Engineer: The target is 5-hydroxyisourate hydrolase from Pelodiscus sinensis.

Target sequence: PLAASSYVTTHAVNTLTGLPAFGLAVHLFRLEGPEMQRMELLKSSTGGDGHPSLFWAPEQVKAGTYKLHFDTGRYWRQLGYASFYPYVEVVFTVTEQSQRLHIPLLLGPFSYTTYRES

Starting minibinder: MSDDDDVVVLRVELTLSGREIEFVHGFPRAESPPEVEPVEDDGRHRVRMRFLATGREAPLLGPELLRSSEDARRVAEAFQRRADEAARRR

Analyst: Every structure and every effect on binding here is a computational prediction, not a measurement.

Engineer: Does changing the binder's V to L at position 9 and V to I at position 24 give the target a stronger partner?

Analyst: No, a far weaker one is predicted. In the parent, V9 on strand 1 grazes target Y112, and V24 on strand 2 makes a backbone hydrogen bond with target T114. The variant cannot be placed reliably. Extra bulk may disturb the fit, but neither substitution can be singled out.

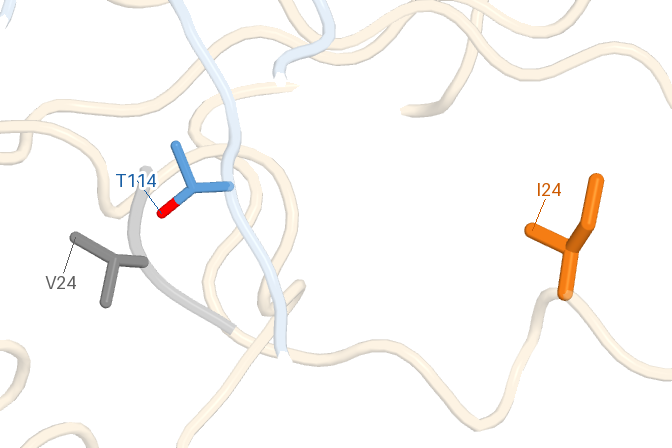
V to I at position 24 near target T114, overlaid on the parent's pose, with the old side chain gray, the new one orange and target residues blue. Only one of the repeated predictions is pictured each time, with dashes for its possible hydrogen bonds; the description keeps to bonds found in a majority of the models.

Engineer: Would R to E at position 19 with L to A at position 60 mature affinity?

Analyst: No, predicted affinity erodes sharply. Binder R19 loses its salt bridge to target E117, which the new acid might repel. A60 keeps the backbone hydrogen bond to target T113, but binder E22 loses its salt bridge to target R116, and binder F51 its packing against target F110.

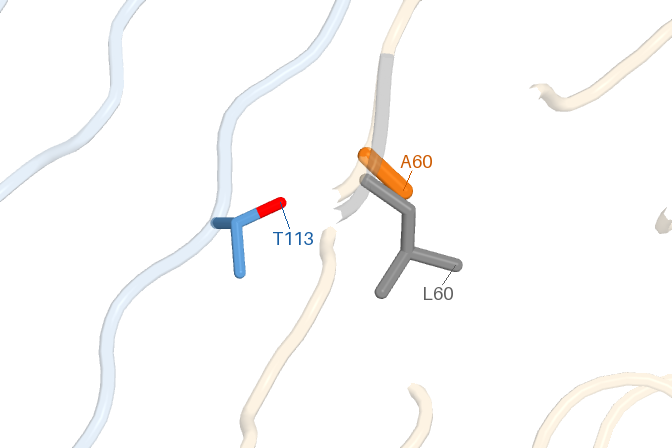
L to A at position 60, with target T113.

Engineer: Is R to Q at position 11 with P to L at position 28 harmful or helpful to the complex?

Analyst: Very harmful in the prediction, leaving no dependable binding arrangement. Binder R11 has no stable target contact, whereas P28 rests against target F84 and F110. Leucine may fit poorly against those rings, though its effect is not isolated.

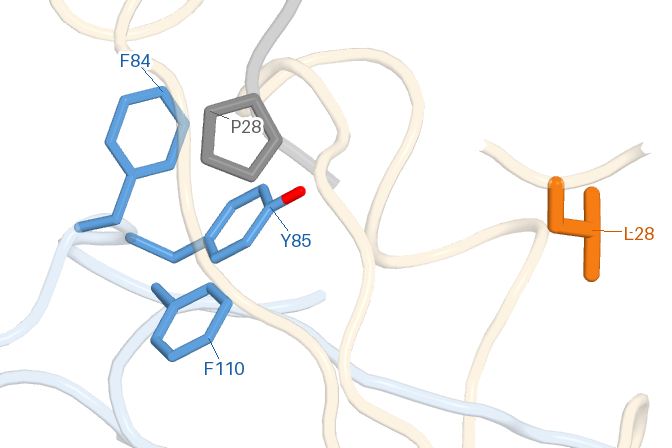
P to L at position 28, overlaid on the parent's pose, with target F84, Y85 and F110.

Engineer: Do H to L at position 25 and L to A at position 66 make a stronger partner?

Analyst: No, a weaker one is expected. Binder H25 lies against target Y112 and hydrogen-bonds to its backbone and to target T113. Leucine's side chain cannot make those bonds and only brushes these residues. Binder loop position 66 has no lasting target contact either way, but could matter indirectly.

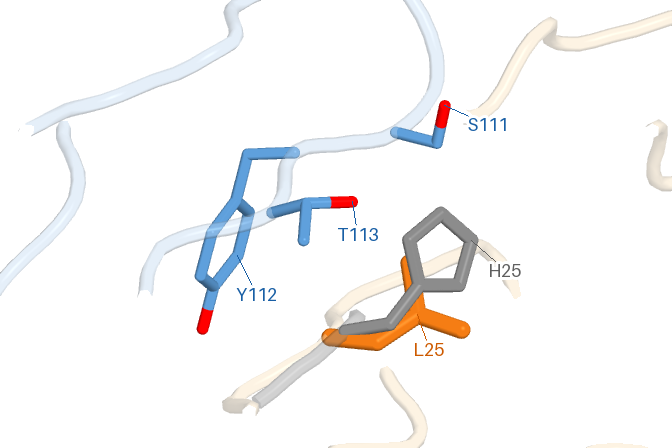
H to L at position 25, with target S111, Y112 and T113.

Engineer: Would F to L at position 27 with E to L at position 64 count as affinity-maturing?

Analyst: No, computed affinity erodes. Binder position 27 keeps its backbone hydrogen bond to target Y85. Position 64 gives up faint contact with target L106 and Y115, and binder F51 stops packing against target F110. Either substitution could be responsible.

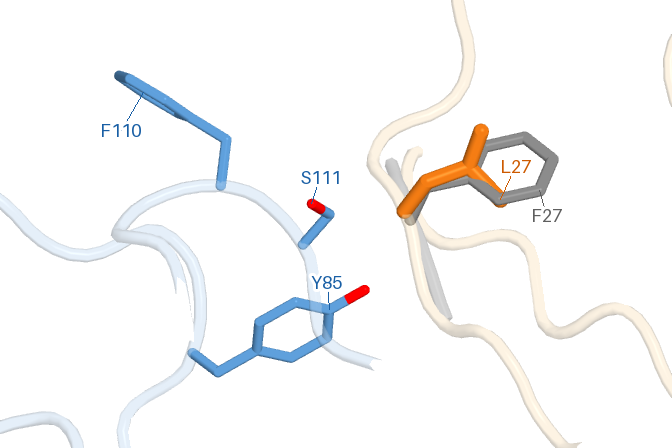
F to L at position 27, with target Y85, F110 and S111.

Engineer: Does S to P at position 2 with V to T at position 24 help or harm the complex?

Analyst: It is predicted to help, and this variant becomes the parent. Binder position 2 has no settled target contact before or after, and T24 keeps the backbone bond with target T114. Threonine retains valine's strand-friendly branching and adds a hydroxyl, but the contacts don't explain the gain.

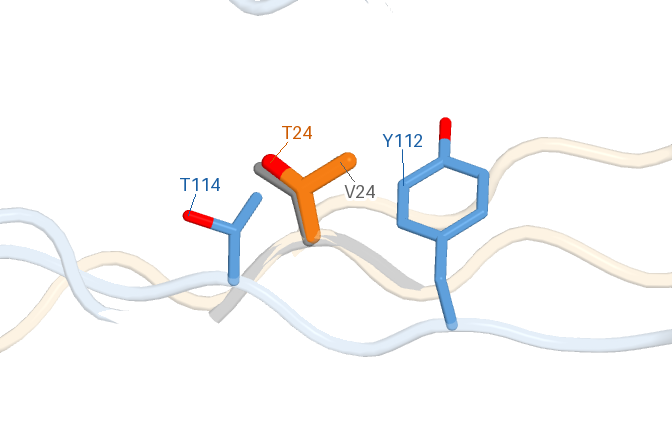
V to T at position 24, with target Y112 and T114.

Engineer: Does the target get a stronger partner from V to K at position 7 and E to L at position 57?

Analyst: No, a much weaker one is predicted, with no trustworthy placement. In the parent, V7 sits against target F84 and Y85, while E57 only skims target F110. A charge beside that aromatic patch is a plausible cause, though the substitutions come together.

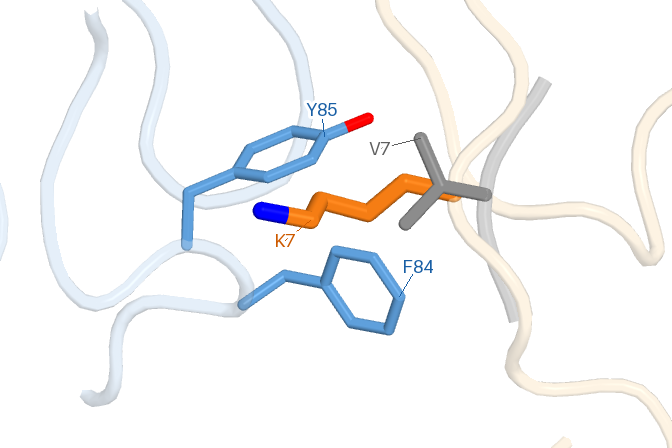
V to K at position 7, with target F84 and Y85.

Engineer: Would F to I at position 23 with R to V at position 48 mature affinity?

Analyst: Yes, modelled affinity matures, and both carry forward. Binder I23 meets target Y115 as the phenylalanine does, although binder I21 loosens from that ring. Position 48, on strand 4, has no persistent target contact in either form. Both new residues favor strands, so they may stabilize the binder's sheet.

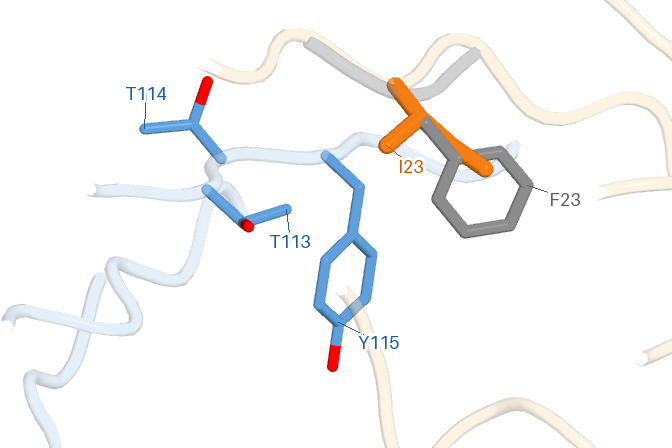
F to I at position 23, with target T113, T114 and Y115.

Engineer: Are I to V at position 21 and E to D at position 22 harmful or helpful?

Analyst: Neither; the prediction is roughly neutral, so the parent stays. Binder position 21 trades glancing contacts with target Y115, R116 and E117 for packing against E117. D22 preserves the backbone bond with target R116, which may be why shortening is tolerated.

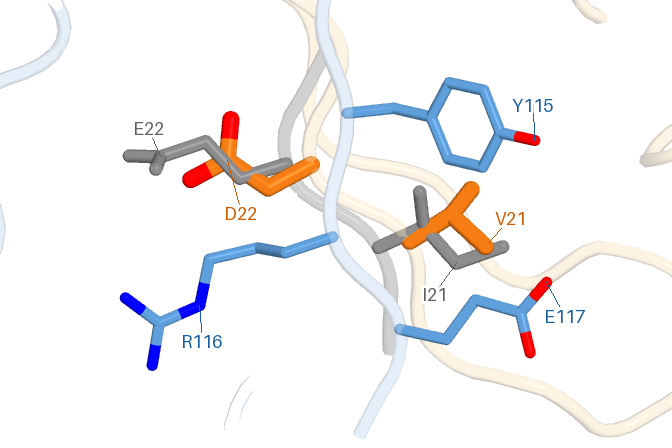
I to V at position 21 and E to D at position 22, with target Y115, R116 and E117.

Engineer: Do H to W at position 25 and P to V at position 28 yield a stronger partner?

Analyst: No, an equivalent one is predicted, and the parent stays. Binder W25 lacks histidine's hydrogen bonds to target Y112 and T113, while V28 keeps contact with target F84 and F110 and adds a backbone bond with F110. Binder F27 and M49 gain packing against target S111, but binder V7, F51 and A58 lose theirs against target F84 or F110. Gains and losses may cancel.

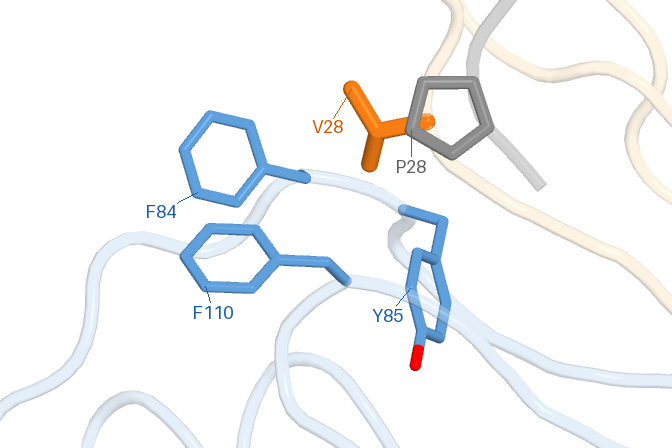
P to V at position 28, with target F84, Y85 and F110.

Engineer: Would V to A at position 7 with F to L at position 27 be affinity-maturing?

Analyst: Yes, predicted affinity matures, making this the parent. Binder A7 still meets target F84, and L27 makes a backbone hydrogen bond to target Y85, where F27 only grazes target F110 and S111. Binder M1 gains contact with target V88 and Y112, while binder F51 leaves F110. Since L27 also appears in an earlier, poorer variant, its value may depend on the accompanying substitutions.

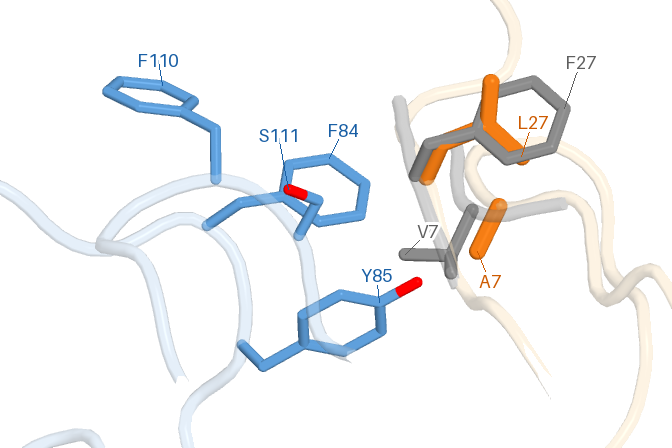
V to A at position 7 and F to L at position 27, with target F84, Y85, F110 and S111.

Engineer: Is E to A at position 20 with P to V at position 59 helpful or harmful?

Analyst: Roughly neutral as modelled, so neither is kept. Binder A20 retains backbone pairing with target S118, though another hydrogen bond to that residue goes. V59 takes over proline's contact with target T15, and binder F51 returns to target F110.

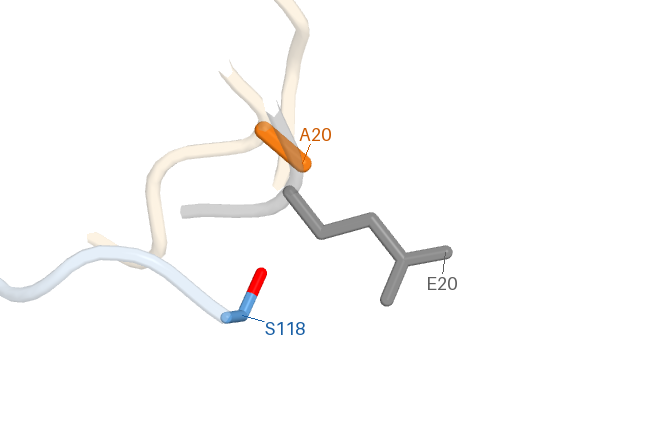
E to A at position 20, with target S118.

Engineer: Do E to N at position 20 and I to R at position 23 give the target a stronger partner?

Analyst: No, a far weaker one is expected, and its placement is uncertain. In the parent, E20 bonds to target S118 and I23 leans on target Y115. Since position 20 tolerates alanine, the likelier cause is the charged arginine replacing a hydrophobic contact, though that is an inference.

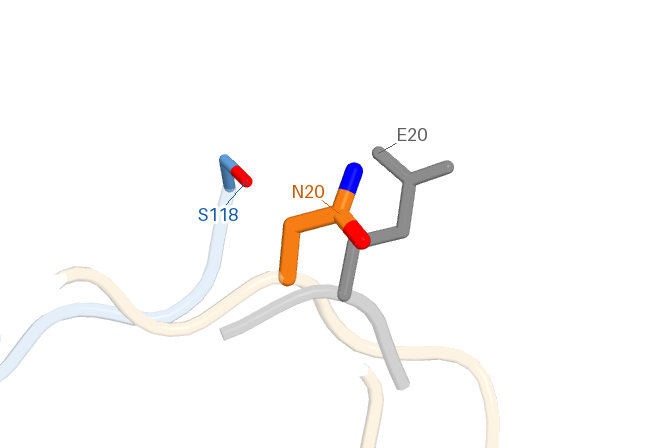
E to N at position 20, overlaid on the parent's pose, with target S118.

Engineer: Would M to W at position 1 with G to M at position 26 mature affinity?

Analyst: No, computed affinity erodes. Binder M1 lies against target Y85, V88 and Y112, whereas W1 meets target Y87 instead. M26 keeps glycine's backbone bond with Y112 and adds packing against Y85 and Y112, which may not make up for what position 1 loses.

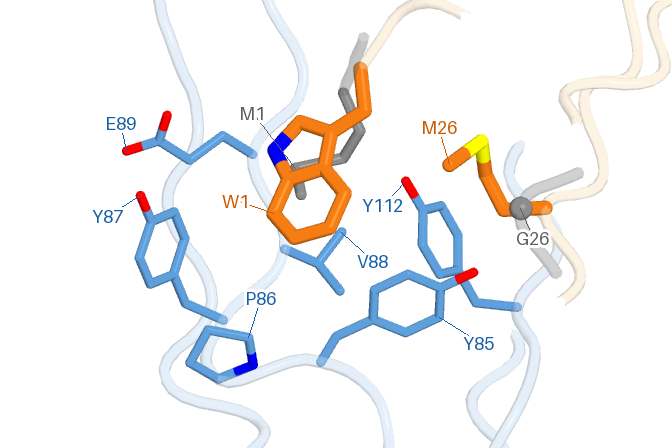
M to W at position 1 and G to M at position 26, with target Y85, Y87, V88 and Y112.

Engineer: Does R to Q at position 56 with L to G at position 60 harm or help?

Analyst: It is predicted to harm the complex. Binder position 56 loses a light touch on target F110. Position 60 loses its backbone hydrogen bond to target T113 and merely brushes target L106. Alanine retains that bond in the earlier variant, so glycine's flexibility may loosen strand 5.

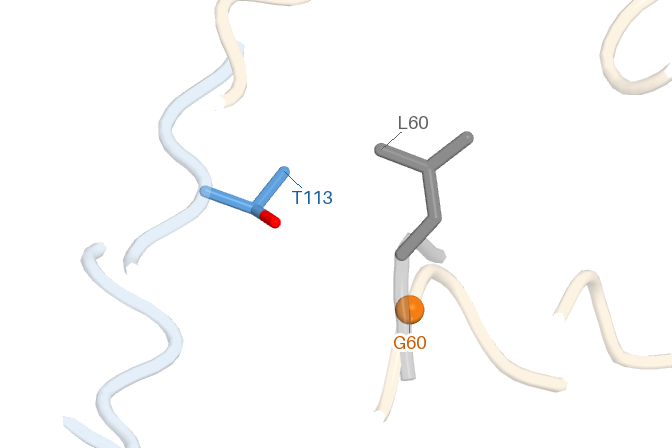
L to G at position 60, with target T113.

Engineer: Do E to D at position 20 and G to E at position 26 make a stronger partner?

Analyst: No, a weaker one is predicted. Binder D20 keeps the bonds to target S118. E26 keeps its backbone pairing and adds packing and hydrogen bonds with target Y85 and Y112, but binder M1 loses target V88 and Y112. As with methionine, a side chain at position 26 may compete with position 1 for space.

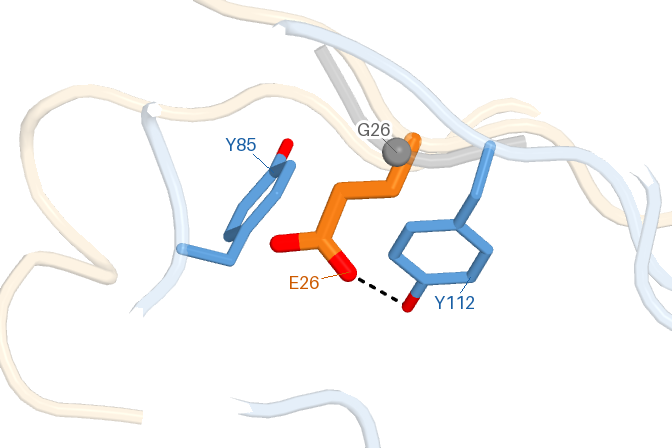
G to E at position 26, with target Y85 and Y112.

Engineer: Which design is best overall?

Analyst: The current parent, predicted to bind far better than the start. It carries S to P at position 2, V to A at position 7, F to I at position 23, V to T at position 24, F to L at position 27 and R to V at position 48.

Final sequence: MPDDDDAVVLRVELTLSGREIEITHGLPRAESPPEVEPVEDDGRHRVVMRFLATGREAPLLGPELLRSSEDARRVAEAFQRRADEAARRR

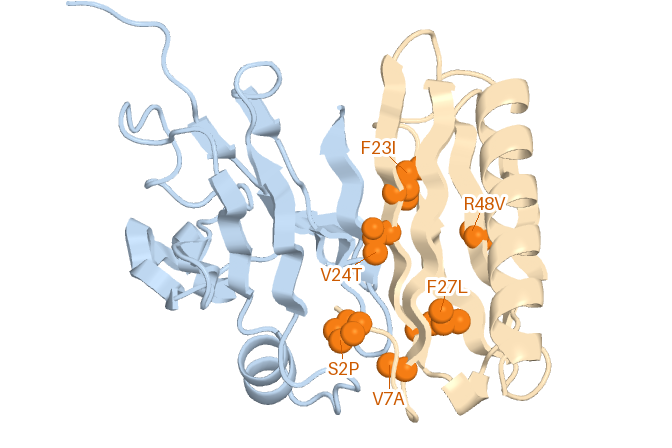
The final complex, with the target pale blue, the binder pale orange and side chains that differ from the start as orange spheres.

Engineer: What does this target want from a binder?

Analyst: The predictions favor a strand whose backbone at positions 20, 22, 24 and 26 pairs with target S118, R116, T114 and Y112. Along it, they favor R19 opposite target E117, a hydrophobic residue at 23 against target Y115, hydrogen-bonding H25 beside target Y112 and T113, and glycine at 26, apparently leaving room for binder M1. Compact nonpolar residues at 7 and 28 suit the target's F84 and F110 patch. Binder L27 and L60 add backbone bonds to target Y85 and T113, while binder P59 meets target T15 and binder L61 and L65 surround Y115.

Because the substitutions come in pairs, individual blame is tentative. Still, the predictions disfavor positive charge at binder positions 7 and 23, an acid at 19, leucine at 25 or 28, long side chains at 26 and trimming L60.